The starting design is a 94-residue minibinder that pairs its first strand with a strand of the target and lays its first helix across the neighbouring sheet. The target is a DUF6406 domain-containing protein from Streptomyces. All structures and binding outcomes described here come from computation, not measurement.

Target sequence: MSAAFSEIELRHAIPERRNGVRFILRYVKIPDEGPMTVSLTVVADEEAKYVLAVGETFSARGETWVVARADPTSGDARAVLRLMA

Starting design: GSKLVLNPGDVSNFSKDDLEFAYREFLEIMEEAKKEGFKPVPLTEFFDKNDNLIGVLPRFADSSDEYYEEVKEAKEKDGIKRVTLRIPLMPLNQ

Predicted starting complex, target first:
């Protein structure tokens, strides 16, 4: 699967658009115990909020997206979402 | 406790609609941070073409329309090239 077609990179508070869907990374959370998670707002026909670990998925406009990677680097937190077939 | 990681948000080139969306998200994020035991301290920072910090507004606008106008006016008047919203989180237990 080509990264150029299937992935978007989100940086905190910068809306990204793909296929009529808007995405925003709200923050990355590192709990005392358990996996790191990303907090997302996803706006398609309706707005939905998700808190997801790497490997977890959500649906938007009939497509399935997965959290492929997350980087909690202070000052430069990022999440990469991958469109699944 | 847990750790929330926030970057500065570059708001320089948001459309009015994108800024309205982001503004609402910023308010919600700040409320969630408070519930996690932090005090959010929003700062609007203004940078020139060489990325020198040349101004700071240590408050958050009362509405998305007001914020949009603040960013627009800043970019038109004062040699400002980039505007960011940074939200430092101060732990309440420290």

The binder's Lys3 and Val5 form backbone hydrogen bonds with target Ile30 and Val28, and the loop that follows passes target His12. On the binder's helix, Phe21 rests on a largely nonpolar patch, while a run of acidic side chains meets the target's arginines and lysines. Each candidate is compared with the baseline, the best design so far.

The first candidate, D17E+I29V, is predicted to strengthen binding. On the binder's helix, Asp17 only grazes target Arg22, whereas the longer Glu17 forms salt bridges with target Arg17 and Arg22. Val29 keeps the contacts that isoleucine makes with target Arg26 and Tyr27, and binder Phe26 gains contact with target His12. This comparison cannot apportion the gain, and both mutations enter the baseline.

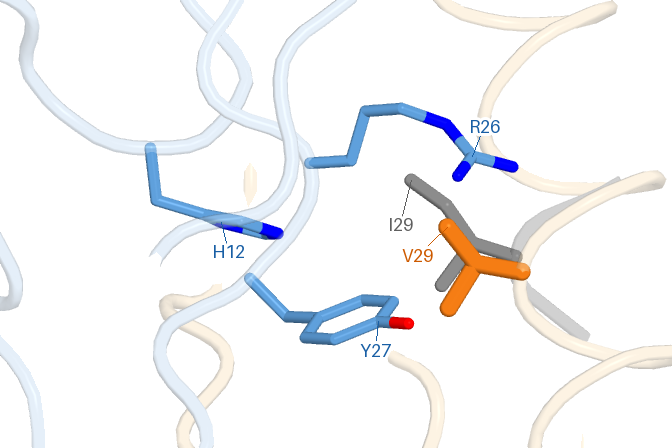
I29V beside target His12, Arg26 and Tyr27, with the old side chain in gray, the new one in orange and target residues in blue. Dashes in these pictures mark polar contacts in a single prediction; the text goes by what most predictions agree on, which may be fewer bonds.

With G1E+F21N, predicted binding is far weaker. In the baseline, the backbone of Gly1 hydrogen-bonds to target Asp32, and Phe21 nestles among target Pro15, Arg22, Phe23, Ile24, Thr41 and Val43. The candidate cannot be placed reliably on the target. Exchanging the ring for a small polar amide is a plausible cause, although G1E may contribute.

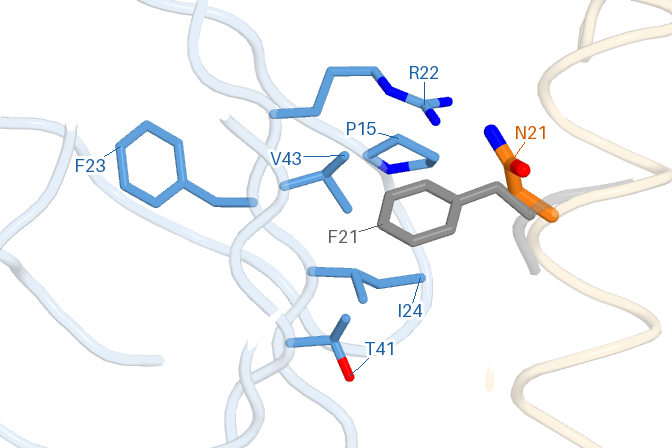
F21N, overlaid on the baseline's pose, with target Pro15, Arg22, Phe23, Ile24, Thr41 and Val43.

D18V is predicted to be severely damaging. Asp18 of the binder's helix lies against target Pro15 and pairs with target Arg17. Valine has no charge to offer the arginine, and its branched shape is a mediocre fit for a helix. Either could matter, but the modelled complex is too uncertain to show the new contacts.

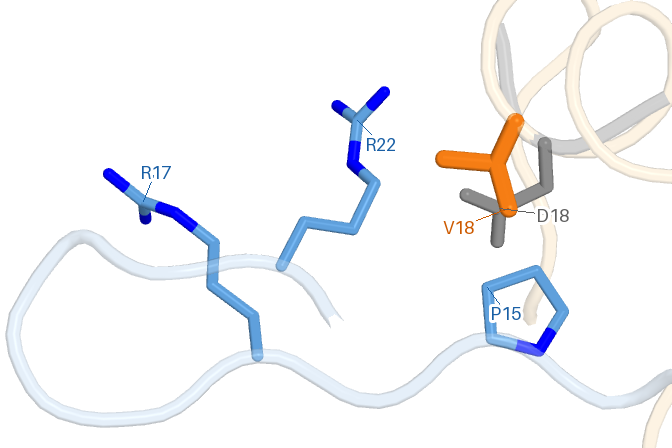
D18V with target Pro15, Arg17 and Arg22.

R24K ranks worse than the baseline. Both side chains reach from the helix to form a salt bridge with target Glu47, but lysine also brings its positive charge near target Lys49. That repulsion may explain the loss, since conserving a charge does not conserve its position.

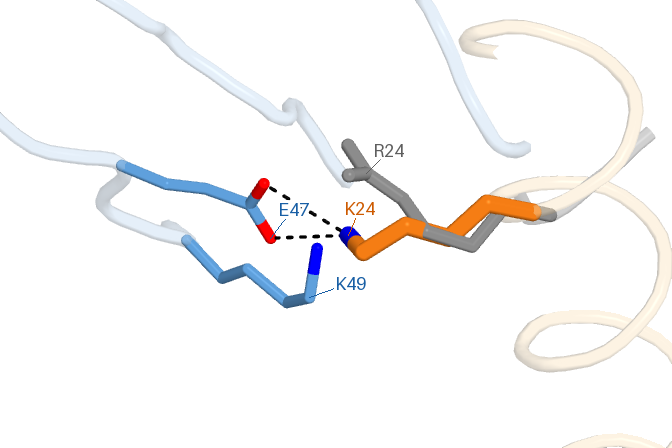
R24K with target Glu47 and Lys49.

L6I is predicted to weaken binding. Leu6, just past the binder's first strand, fits against target His12 and Tyr27, while isoleucine only skims target Arg26 and Tyr27. The adjacent binder Asn7 also trades its hydrogen bonds to target His12 and Asp76 for one to the backbone of target Arg11. Moving the side-chain branch closer to the backbone appears to disturb the seating of this loop.

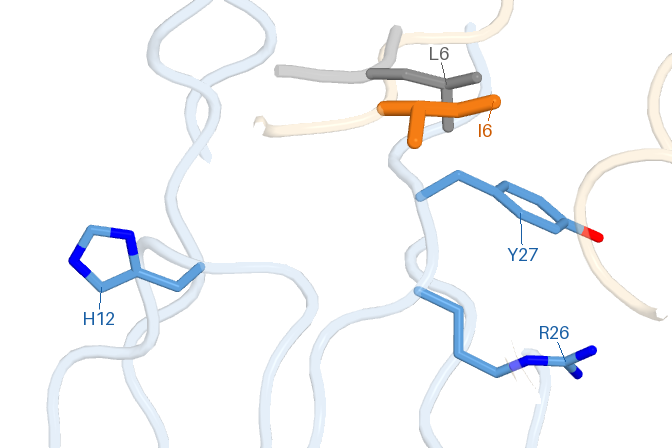
L6I with target His12, Arg26 and Tyr27.

For F21Y+E32I, predicted binding is greatly reduced. One mutation adds a hydroxyl to the ring lying on the target's nonpolar patch. The other, farther along the helix, removes the carboxylate that pairs with target Arg26 and hydrogen-bonds to target Tyr27. No dependable arrangement of the complex emerges, and this candidate alone cannot separate the effects.

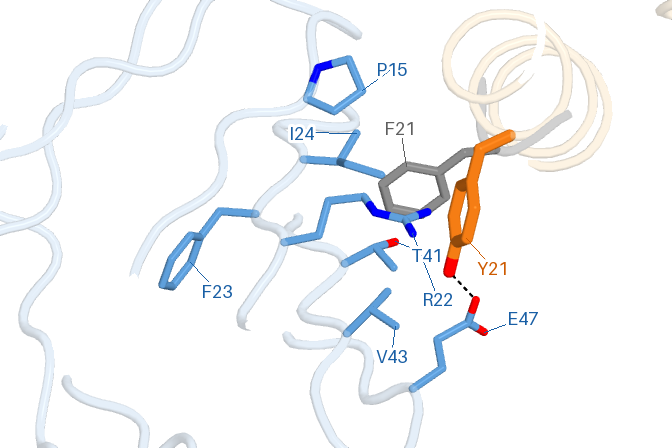
F21Y with target Pro15, Arg22, Phe23, Ile24, Thr41, Val43 and Glu47.

The candidate F21V+V29Q ranks far worse. Valine at binder position 21 is nonpolar but probably too small to span the patch from target Pro15 to Val43. Glutamine at position 29 puts a longer, polar side chain where valine meets target Arg26 and Tyr27. Either mutation could be responsible, and the candidate's position on the target is unresolved.

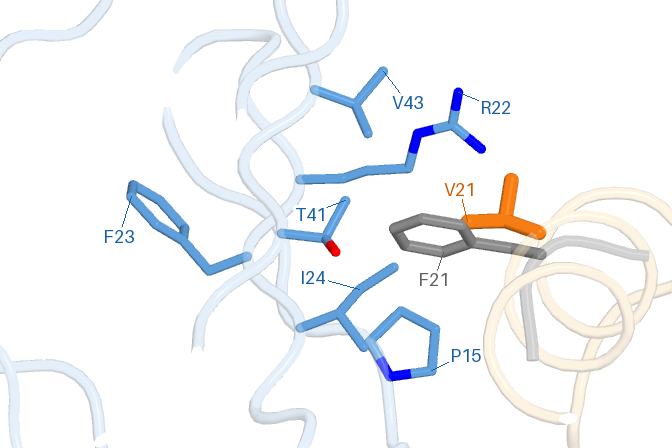
F21V with target Pro15, Arg22, Phe23, Ile24, Thr41 and Val43.

D18I+R24K is predicted to weaken binding sharply. In the baseline, these helix positions form salt bridges with target Arg17 and Glu47, respectively, while the candidate yields no trustworthy complex. R24K alone carries a smaller penalty, which suggests that replacing binder Asp18 adds to the damage.

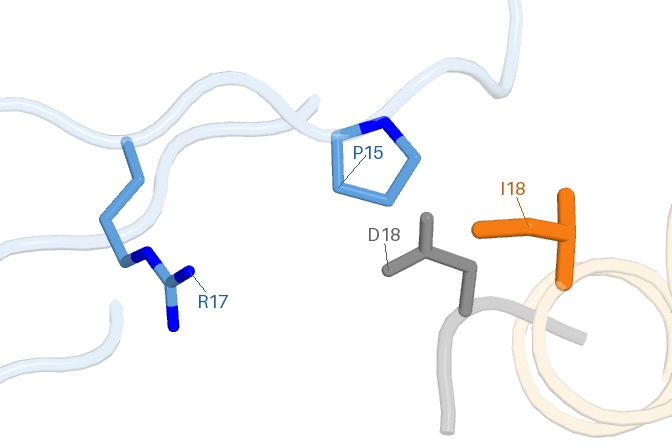
D18I with target Pro15 and Arg17.

S2P+G9A is predicted to be advantageous. Binder Ser2 has a backbone hydrogen bond to target Asp32, whereas Pro2 merely brushes the target from Lys29 to Asp32. Position 9 stays in marginal contact with target Ala13, and binder Phe14 gains contact with target Ile14. These contacts explain little, though both mutations restrict backbone freedom and may steady the loops flanking the binder's strand. The pair is carried forward.

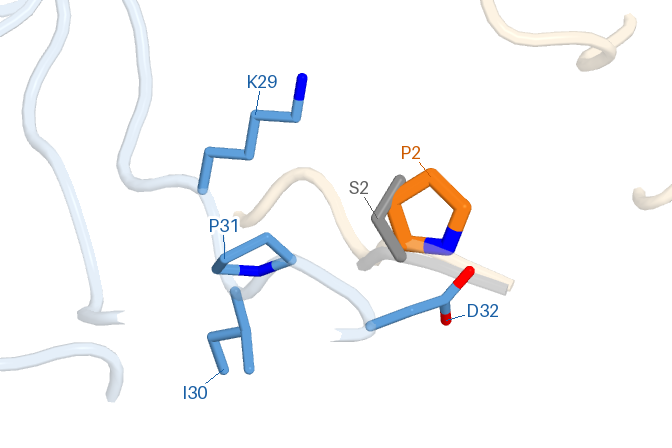
S2P with target Lys29, Ile30, Pro31 and Asp32.

D18I on its own ranks far below the new baseline. Isoleucine touches target Pro15, Arg17 and Arg22, but cannot reproduce the aspartate's salt bridge to Arg17. The binder's Val5, Phe21 and Phe26 also lose some packing. Together with D18V, this suggests that nonpolar contact is a poor substitute for a negative charge here.

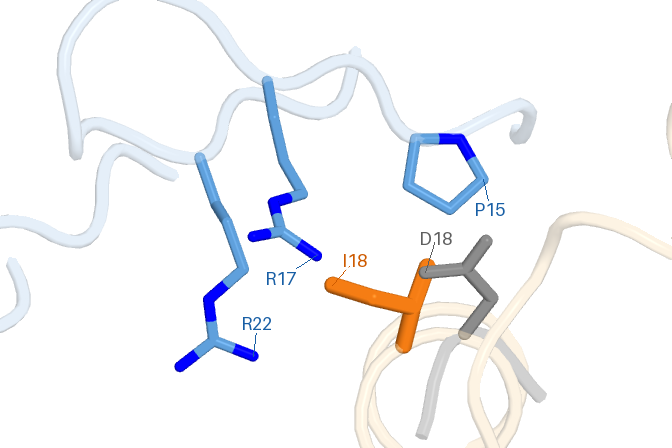
D18I with target Pro15, Arg17 and Arg22.

Predicted binding is much weaker with F21E. Glutamate forms a salt bridge with target Arg22 and still touches Ile24, but gives up the ring's contacts with target Pro15, Phe23, Thr41 and Val43. It also lies near the like charge of target Glu47, and binder Glu25 loses its packing against target Ile24. The new ion pair apparently cannot repay the loss of so much covered surface.

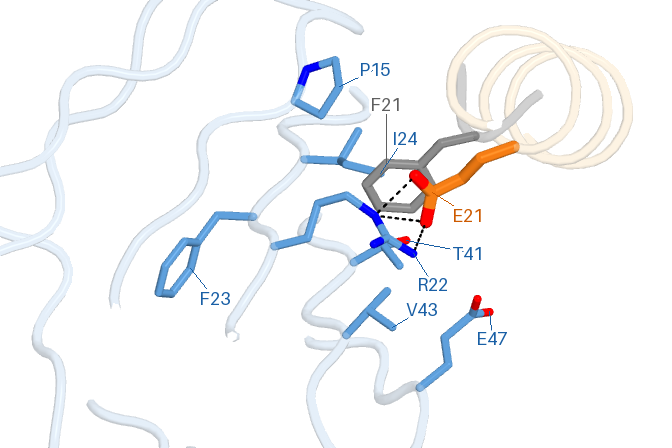
F21E with target Pro15, Arg22, Phe23, Ile24, Thr41, Val43 and Glu47.

With N7G, predicted binding is improved. Asn7 of the binder's loop hydrogen-bonds to target His12, Asp76 and Ala77, residues that glycine touches only lightly, and binder Phe21 loses contact with target Phe23. Such losses do not account for a gain. Glycine may let the loop adopt a less strained conformation, and it becomes part of the baseline.

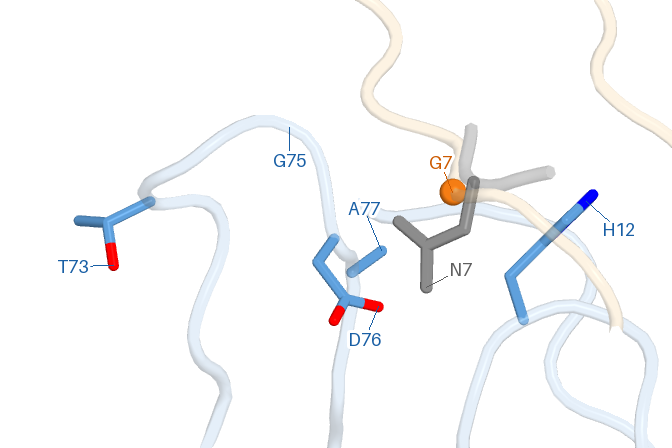
N7G with target His12, Thr73, Gly75, Asp76 and Ala77.

E17D leaves predicted binding essentially unchanged. Returning to aspartate replaces the salt bridges to target Arg17 and Arg22 with a glancing contact to Arg22. Those bridges therefore seem to add little in this setting, a reason not to credit them with the gain from D17E+I29V. The baseline keeps Glu17.

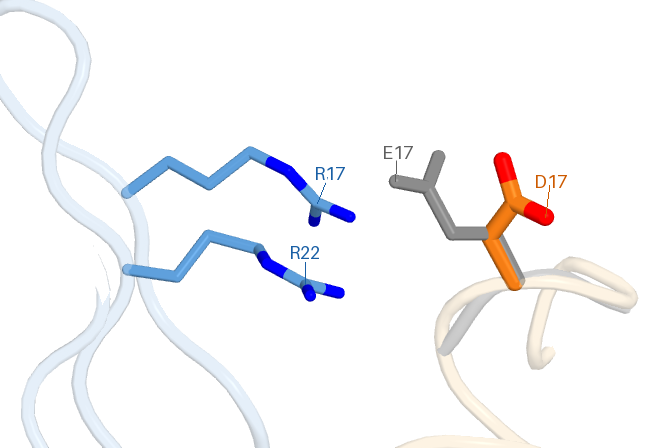
E17D with target Arg17 and Arg22.

E25Q is predicted to be tolerated, ranking about level with the baseline. In the middle of the helix, glutamine preserves the packing against target Ile24 and Thr41 and the hydrogen bond to Thr41. Salt bridges to target Arg26 and Lys49 give way to a hydrogen bond with Arg26. Relief of this position's repulsion with target Glu47 may offset that loss, although binder Glu28 now lies near Glu47. Glu25 is retained.

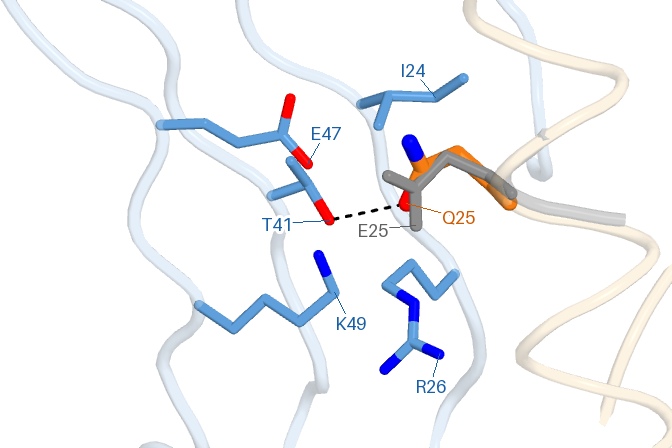
E25Q with target Ile24, Arg26, Thr41, Glu47 and Lys49.

F21Y by itself is predicted to be highly damaging. Tyrosine hydrogen-bonds to target Arg22 and stays against Arg22 and Val43, but loses phenylalanine's contacts with target Pro15, Ile24 and Thr41. Accommodating the hydroxyl probably displaces the ring from the patch, which could also suffice to explain the result for F21Y+E32I.

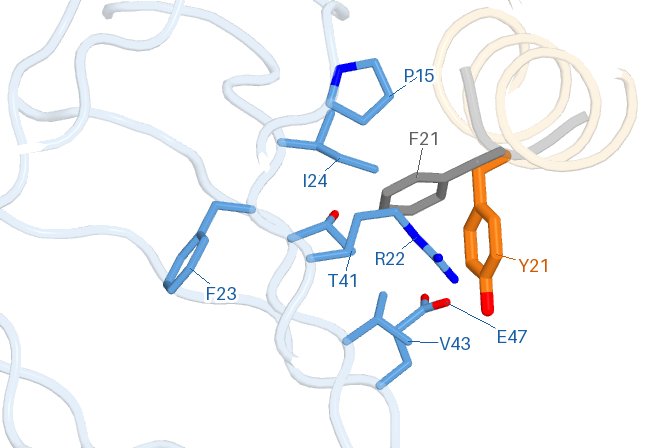
F21Y with target Pro15, Arg22, Phe23, Ile24, Thr41, Val43 and Glu47.

The charge reversal E32R ranks far worse. Binder Glu32 has a salt bridge to target Arg26 and a hydrogen bond to target Tyr27. Arginine leans on Tyr27 but makes neither bond, and it approaches target Lys29. A positive charge seems ill suited to this already basic stretch of the target's strand.

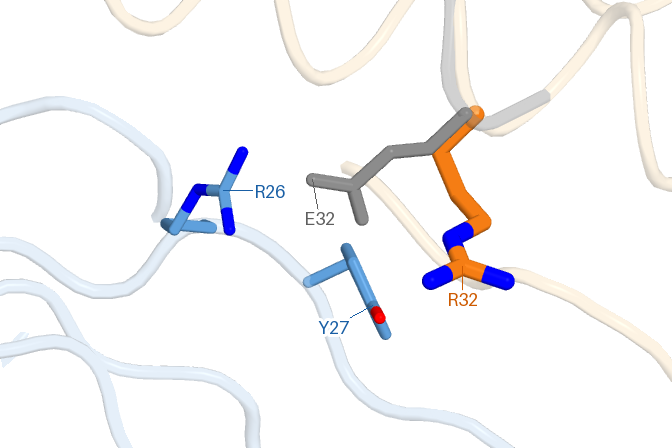
E32R with target Arg26 and Tyr27.

With E32D, predicted binding is about the same as the baseline's. The shorter aspartate maintains the salt bridge to target Arg26 and the hydrogen bond to target Tyr27, and also rests against that tyrosine. The carboxylate appears to matter more than the length of the chain bearing it. Glu32 stays in the baseline.

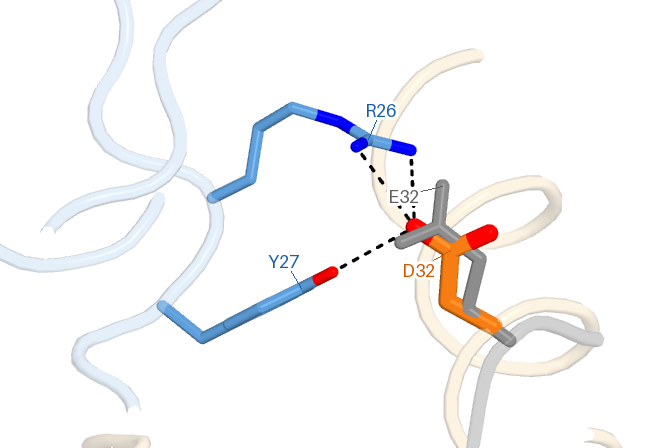
E32D with target Arg26 and Tyr27.

F26D is predicted to strengthen binding. Phe26 of the binder's helix lies against target His12 and Ala13, whereas aspartate hydrogen-bonds to His12. The binder's Ala9 and Ala22 now both settle against target Ala13. The smaller, polar side chain may give the histidine a better partner while letting this target loop sit closer, and the mutation is kept.

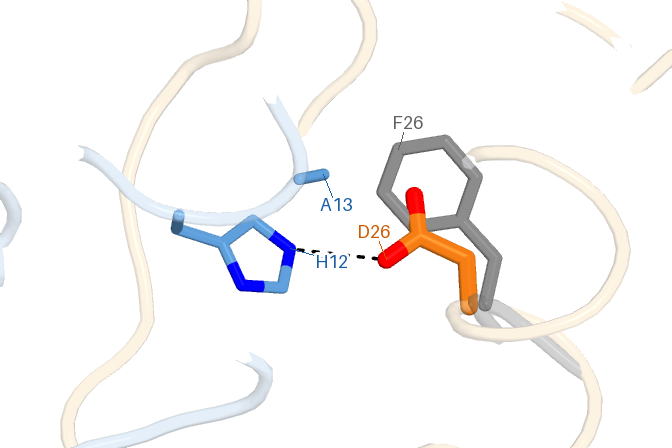
F26D with target His12 and Ala13.

The best design overall carries S2P+N7G+G9A+D17E+F26D+I29V. It ranks far better than the starting design, and its interface is predicted with confidence.

Final design: GPKLVLGPADVSNFSKEDLEFAYREDLEVMEEAKKEGFKPVPLTEFFDKNDNLIGVLPRFADSSDEYYEEVKEAKEKDGIKRVTLRIPLMPLNQ

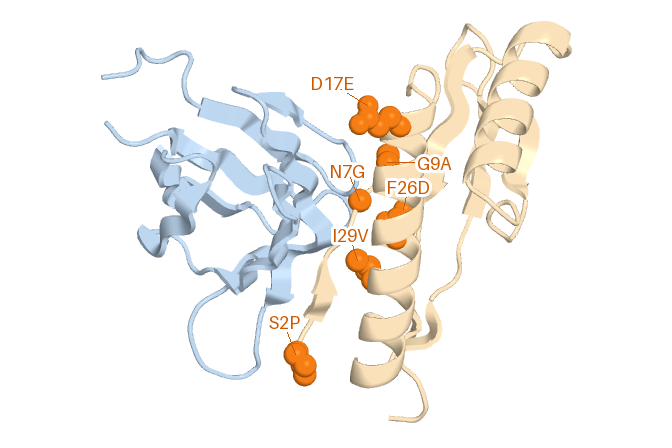
The final complex, with the target in pale blue, the binder in pale orange and the side chains that differ from the start as orange spheres.

Against this target, the predictions favor a binder that pairs its backbone at positions 3 and 5 with the target's strand and sets Phe21 on the patch formed by target Pro15, Arg22, Ile24, Thr41 and Val43. Every candidate lacking that phenylalanine ranks far worse, even when tyrosine takes its place. Leucine is preferred to isoleucine at binder position 6. In the binder's loops, the predictions also favor glycine at 7 and the combination of proline at 2 with alanine at 9, while on the helix an aspartate at 26 suits target His12 better than a phenylalanine.

The favored charges on the binder are Asp18 facing target Arg17, an acid of either length at 32 facing target Arg26 and Tyr27, and arginine at 24 facing target Glu47. There is more latitude at binder position 17, which accepts either acid, and at 25, which accepts glutamate or glutamine. The predictions argue against a branched nonpolar side chain at 18, lysine at 24, a positive charge at 32, and giving up the packing at 21 for a hydrogen bond or salt bridge.